# Tuning a minibinder against a PIN domain-containing protein

The target is a PIN domain-containing protein.

Target sequence: MRTIFIDTWGWINLFNRQECHHQQVSQIYQDIRNTHGTIITTDYVLDEVYTLLFKRVPFETAQKALEAISEAIERGYVSVIWMTPERFEATQELRRKFHDKPNISFTDLSSMVVMRELGISEILTGDAHFTHVGMGFVLLP

Starting binder: RLSPELKRLFIIILVKQYRYEVRKARSGEDRRKARRQFKELLKMLGLDSPEDKRMIRRYLEGEF

Co-folded model of the target and the binder:
């Protein structure tokens, strides 16, 4: 069974047809769904996704995205991992370890913590920071 | 039906968006549109139980 993480970039490219990587991202998402794989994301990622969508796209597009995520969670295709105090502390440890890389966001670090905890190597993102941390992450597409 | 944790997350997200739109509003019409869209999103997610409404009111009145 294939499990991938989707970060903010991945969700934006999935929901906004005007994104240049929309087709590639949509195909990967569809392949996971068709093979009964699991998609992981976090509450921090979802907060970021909707904040950006409501600012960047028409209300109707953001509404459809919210509906699609809700449906995917209800059907079991997408699992939301909650940032607990323990995960927050682990994220702070990564911030200290990578203090020389201030451009890696706290949300990205929290995603790395979740991926490490769950043994997930594949992430749907355009952010090369995930390969720069030496934690074995592989970018999709 | 959304889990209690997911309901809380979406309520927080939608309240934040609603407050942003009200703060940005230039007219009473803009404020009415923001309220209409907020209620539409809540309804779409099934956030309409008495408990959900109490939680929504709490976040509208509080800080995050």
């Amino acid at each position: 069974m294939r499990t991938i993480f989707i970060d903010t970039w991945g969700w934006i490219n999935l929901f906004n047809r005007q994104e240049c990587h929309h087709q590639q991202v949509s195909q990967i998402y569809q392949d996971i769904r068709n093979t009964h794989g699991t998609i992981i994301t976090t509450d921090y990622v979802l907060d970021e996704v909707y904040t950006l969508l409501f600012k960047r796209v028409p209300f109707e597009t953001a509404q459809k995205a919210l509906e699609a995520i809700s449906e995917a969670i209800e059907r079991g295709y997408v699992s939301v991992i909650w940032m607990t105090p323990e995960r927050f502390e682990a994220t702070q440890e990564l911030r200290r370890k990578f203090h020389d890389k201030p451009n890696i966001s706290f949300t990205d670090l929290s995603s790395m913590v979740v991926m490490r905890e769950l043994g997930i190597s594949e992430i749907l993102t355009g952010d090369a920071h995930f390969t720069h941390v030496g934690m074995g992450f592989v970018l999709l597409p | 039906r959304l889990s209690p944790e997911l309901k809380r997350l979406f309520i927080i997200i939608l309240v934040k968006q609603y407050r942003y739109e009200v703060r940005k509003a230039r007219s009473g019409e803009d404020r009415r549109k923001a309220r209409r869209q907020f209620k539409e999103l809540l309804k779409m997610l099934g956030l309409d139980s008495p408990e959900d409404k109490r939680m929504i009111r709490r976040y509208l009145e509080g800080e995050f």

Every structure and binding outcome here is a computed prediction, not a measurement.

## Trial 1: Q37R + L41F

With Q37R + L41F, the binder is predicted to bind far worse than the starting design, which remains the reference. Both positions lie in the binder's helix 2, where Gln37 rests against target Phe59 and Leu41 meets target Phe54, Phe59 and Gln63. The variant cannot be placed reliably. Larger side chains may crowd this aromatic patch, but neither mutation can be blamed alone.

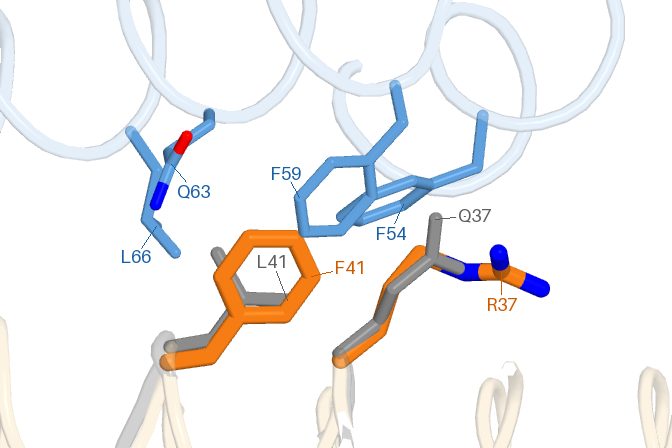
L41F + Q37R laid onto the reference pose, with old side chains gray, new ones orange, and target Phe54, Phe59, Gln63 and Leu66 blue. Here and below, any dashes link polar atoms that lie close in one sampled model; a bond that most other predictions lack is treated as absent in the text.

## Trial 2: I13F

I13F is also predicted to bind much worse and is dropped. In the binder's helix 1, Ile13 sits against target Asp47 and Tyr50. With phenylalanine there, no convincing binding pose emerges, which suggests that the space suits a compact, branched side chain better than a broad ring.

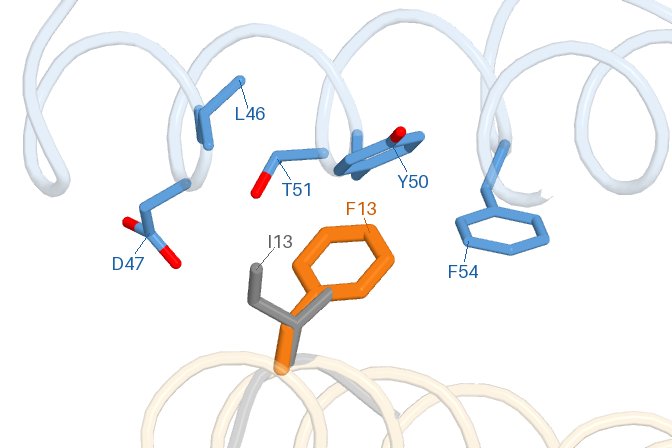
I13F overlaid on the reference pose, near target Asp47, Tyr50 and Phe54.

## Trial 3: L6F + M44F

Predicted binding is far worse for L6F + M44F, so the reference stands. Binder Leu6, in helix 1, touches target Ile73 and Trp82, while binder Met44, in helix 2, lies along target Gln63, Leu66 and Glu67. The variant's contacts are uncertain. Both positions stay hydrophobic, so the trouble may be the shape of a rigid ring at either site.

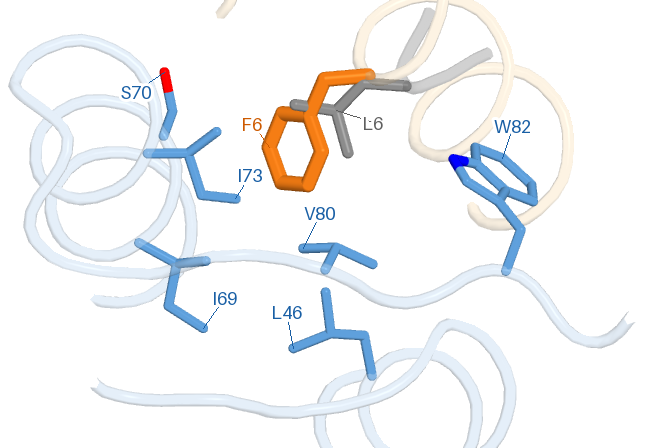
L6F among target residues including Ile73, Val80 and Trp82.

## Trial 4: L9F

L9F is predicted to bind better and becomes the reference. On helix 1, binder Phe9 keeps the leucine's contacts with target Asp43, Leu46 and Trp82. The ring probably fills this space more completely, with the tryptophan as an aromatic neighbor. Elsewhere, binder Leu2 picks up a contact with target Glu74, and binder Leu41 with target Leu66.

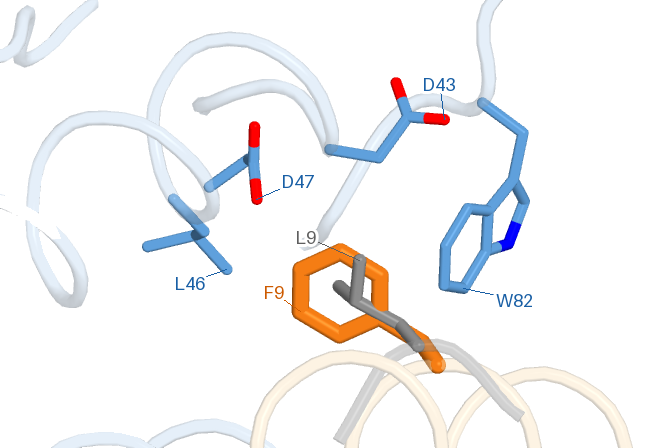
L9F beside target Asp43, Leu46, Asp47 and Trp82.

## Trial 5: L45F

Adding L45F gives a design predicted to bind far worse, and it is set aside. In helix 2, binder Leu45 touches target Leu66; phenylalanine keeps that contact and also reaches target Ser70. However, binder Phe10 and Leu41 both lose touch with Leu66. The ring may wedge its neighbors away, so a gain at the mutated residue can come at a cost nearby.

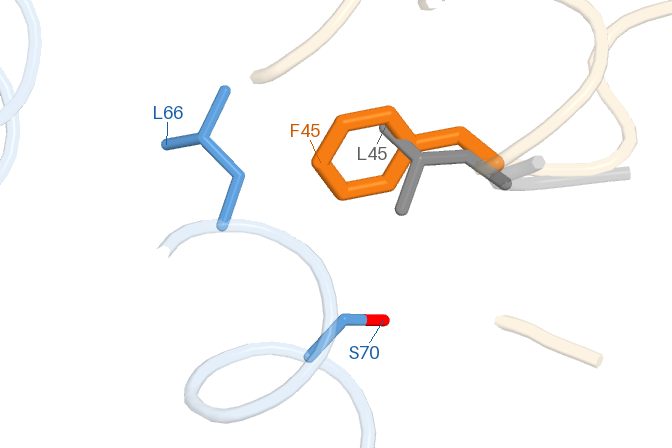
L45F next to target Leu66 and Ser70.

## Trial 6: R1K + L6M

Together, R1K + L6M are predicted to improve binding, and both join L9F in the reference. In the binder's opening loop, Arg1 leans on target Glu74, whereas Lys1 only grazes it. In helix 1, binder Met6 retains the contacts with target Ile73 and Trp82 and adds Val80. Methionine's flexible reach into this hydrophobic patch is a plausible explanation, though neither mutation is tested alone.

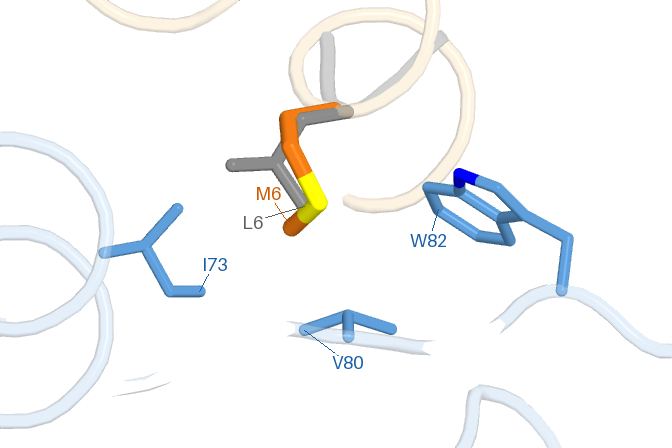
L6M with target Ile73, Val80 and Trp82.

## Trial 7: F10Y

The F10Y variant is predicted to bind better and takes over as the reference. Binder Tyr10, in helix 1, preserves the ring's contacts with target Tyr50, Leu66 and Ser70 and adds a hydrogen bond to Tyr50. Binder Phe9 now touches Tyr50 too, while binder Leu41 loses Leu66. The benefit likely comes from adding a polar interaction without giving up the aromatic shape.

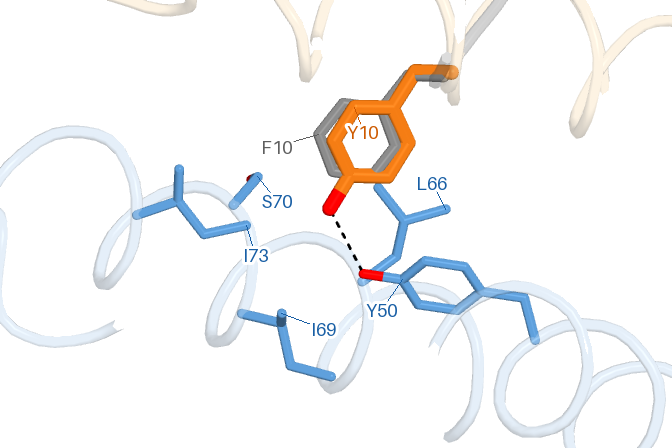
F10Y amid target residues including Tyr50, Leu66 and Ser70.

## Trial 8: L41K + M44E

L41K + M44E is predicted to bind much worse and is not kept. The variant has no dependable pose, but the old contacts suggest why. Lysine would bring a charge to target Phe54 and Phe59, where binder Leu41 offers a nonpolar surface. Glutamate in place of binder Met44 could repel target Glu67. Either effect, or both, may be responsible.

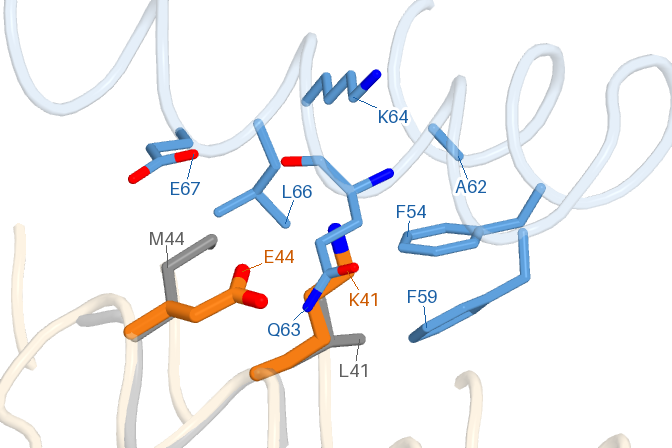
L41K + M44E superimposed on the reference pose, near target Phe54, Phe59, Gln63, Leu66 and Glu67.

## Trial 9: L2I

With L2I, predicted binding is worse, so leucine stays. This binder loop position touches target Glu74 with either side chain, and the contacts do not explain the decline. Isoleucine branches closer to the backbone, which might restrict how the loop settles.

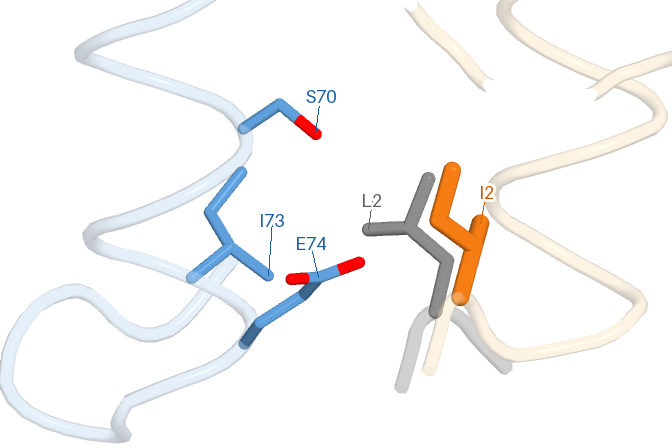
L2I near target Ser70, Ile73 and Glu74.

## Trial 10: Q17V

Q17V leaves predicted binding about the same, and the reference keeps glutamine. At this helix 1 position, both side chains lie against target Phe54. The variant also gains a contact between binder Tyr20 and target Lys55, with no clear benefit. Glutamine's amide therefore seems dispensable here.

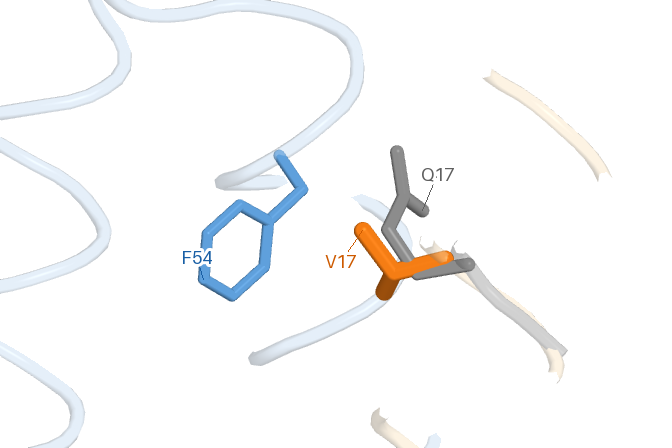
Q17V beside target Phe54.

## Trial 11: Y10Q + Q37V

The pair Y10Q + Q37V is predicted to bind far worse and is discarded. It removes the binder's Tyr10 ring from target Tyr50, Leu66 and Ser70, and shortens binder residue 37 beside target Phe59. No trustworthy pose results. Glutamine can form hydrogen bonds but probably cannot replace the ring's packing surface, although the valine may contribute to the loss too.

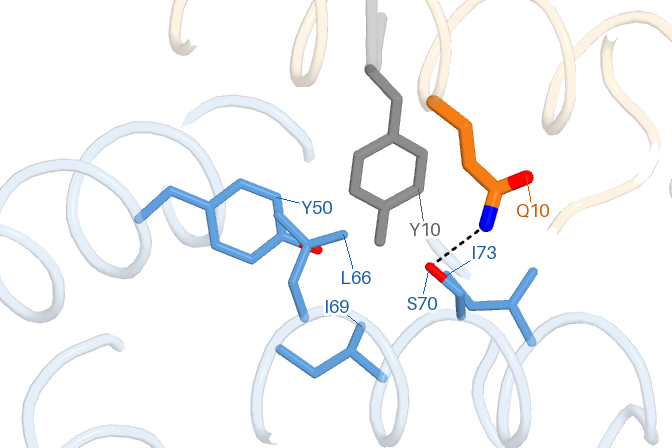
Y10Q with target residues including Tyr50, Leu66 and Ser70.

## Trial 12: L14Q

L14Q makes predicted binding much worse, leaving the reference unchanged. Binder Leu14, in helix 1, only brushes target Leu66, yet the variant cannot be positioned with confidence. So slight a contact hardly explains the result. The leucine may instead support the binder's own hydrophobic core, or shield the interface from water, roles that a polar amide would fill poorly.

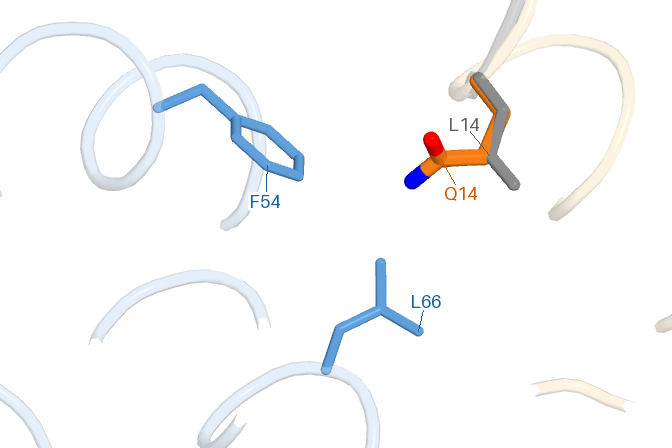
L14Q laid onto the reference pose, with target Phe54 and Leu66.

## Trial 13: L2F

L2F is predicted to bind about as well as the reference and is not adopted. In the binder's loop, Phe2 keeps the contact with target Glu74 and adds Ser70, while binder Phe9 loses target Tyr50. These changes may offset each other. Read alongside L2I, this suggests that the position tolerates bulk better than branching near the backbone.

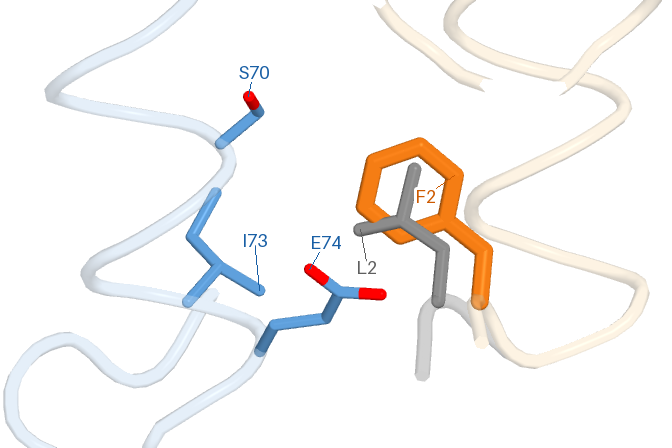
L2F alongside target Ser70, Ile73 and Glu74.

## Trial 14: K16H

For K16H, the prediction is far worse binding, so lysine is retained. Binder Lys16, in helix 1, forms a salt bridge with target Asp47, while the histidine variant has no well-defined placement. Histidine is shorter and mostly uncharged at neutral pH, so it probably lacks both the reach and the charge for this pairing.

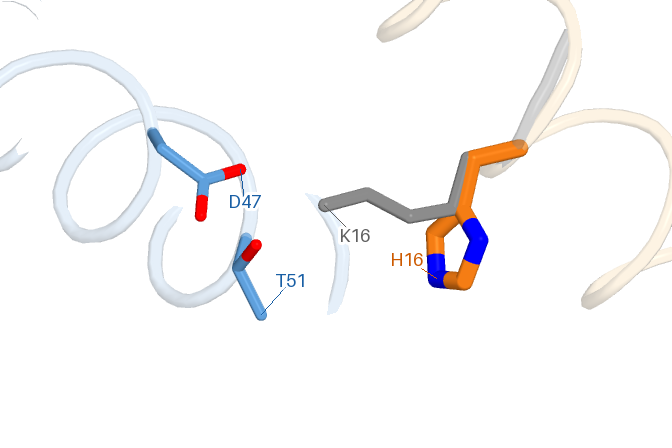
K16H overlaid on the reference pose, beside target Asp47 and Thr51.

## Trial 15: L45P

A binder carrying L45P is predicted to bind much worse, and the reference holds. Binder Leu45 contacts target Leu66 from helix 2, but the proline variant yields no reliable complex. Proline lacks the backbone NH needed for helical hydrogen bonding, so it may distort the helix as well as remove leucine's reach.

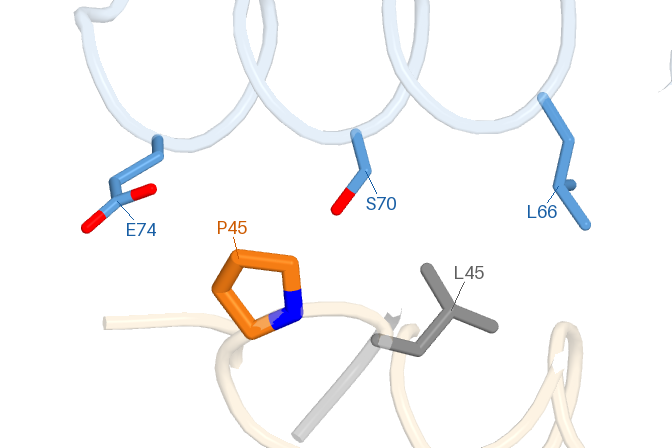
L45P near target Leu66, Ser70 and Glu74.

## Trial 16: E40V + L41V

E40V + L41V is predicted to bind far worse and is not carried forward. In helix 2, binder Glu40 only skims target Phe59 and Gln63, whereas binder Leu41 sits against both, along with target Phe54. The variant's pose is uncertain. Valine at 41 may be too short for this patch, and adjacent valines may weaken the helix, but the two mutations' effects cannot be separated.

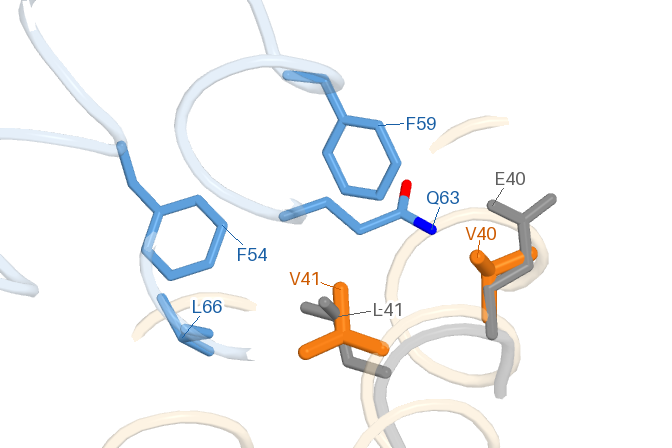
E40V + L41V with target Phe54, Phe59, Gln63 and Leu66.

## The final design

The best design comes from trial 7 and carries R1K + L6M + L9F + F10Y. It is predicted to bind far better than the starting design, and its interface is modelled with confidence.

Final binder: KLSPEMKRFYIIILVKQYRYEVRKARSGEDRRKARRQFKELLKMLGLDSPEDKRMIRRYLEGEF

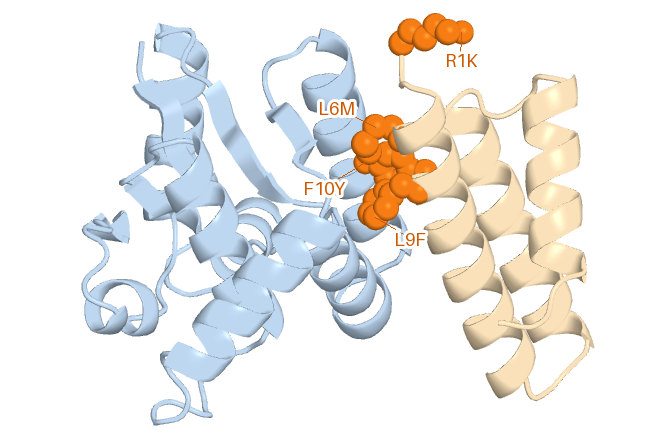
The final complex, with the target pale blue, the binder pale orange, and side chains that differ from the start as orange spheres.

## What this target wants from a binder

The predictions favor a largely hydrophobic face on two helices, with a few well-placed polar groups. On helix 1, they favor phenylalanine at binder position 9, against target Asp43, Leu46, Tyr50 and Trp82, and tyrosine at 10, hydrogen bonded to target Tyr50. Flexible Met6 reaches target Ile73, Val80 and Trp82, though its advantage is seen only together with R1K. Binder position 13 prefers compact isoleucine to a ring, and 16 prefers a long, positive lysine opposite target Asp47.

On helix 2, the predictions favor the original residues: binder Gln37 and Leu41 at the target's Phe54 and Phe59 patch, and binder Met44 and Leu45 around target Leu66. Nonpolar, nonaromatic side chains appear to suit 41, 44 and 45, although only 45 is tested alone.

Binder position 17 accepts valine and position 2 accepts phenylalanine, neither with a predicted gain. The changes to avoid, by these predictions, are phenylalanine at 13 or 45, proline at 45, histidine at 16, isoleucine at 2, and charges introduced together at 41 and 44. They also favor keeping binder Leu14 hydrophobic, however little of the target it touches.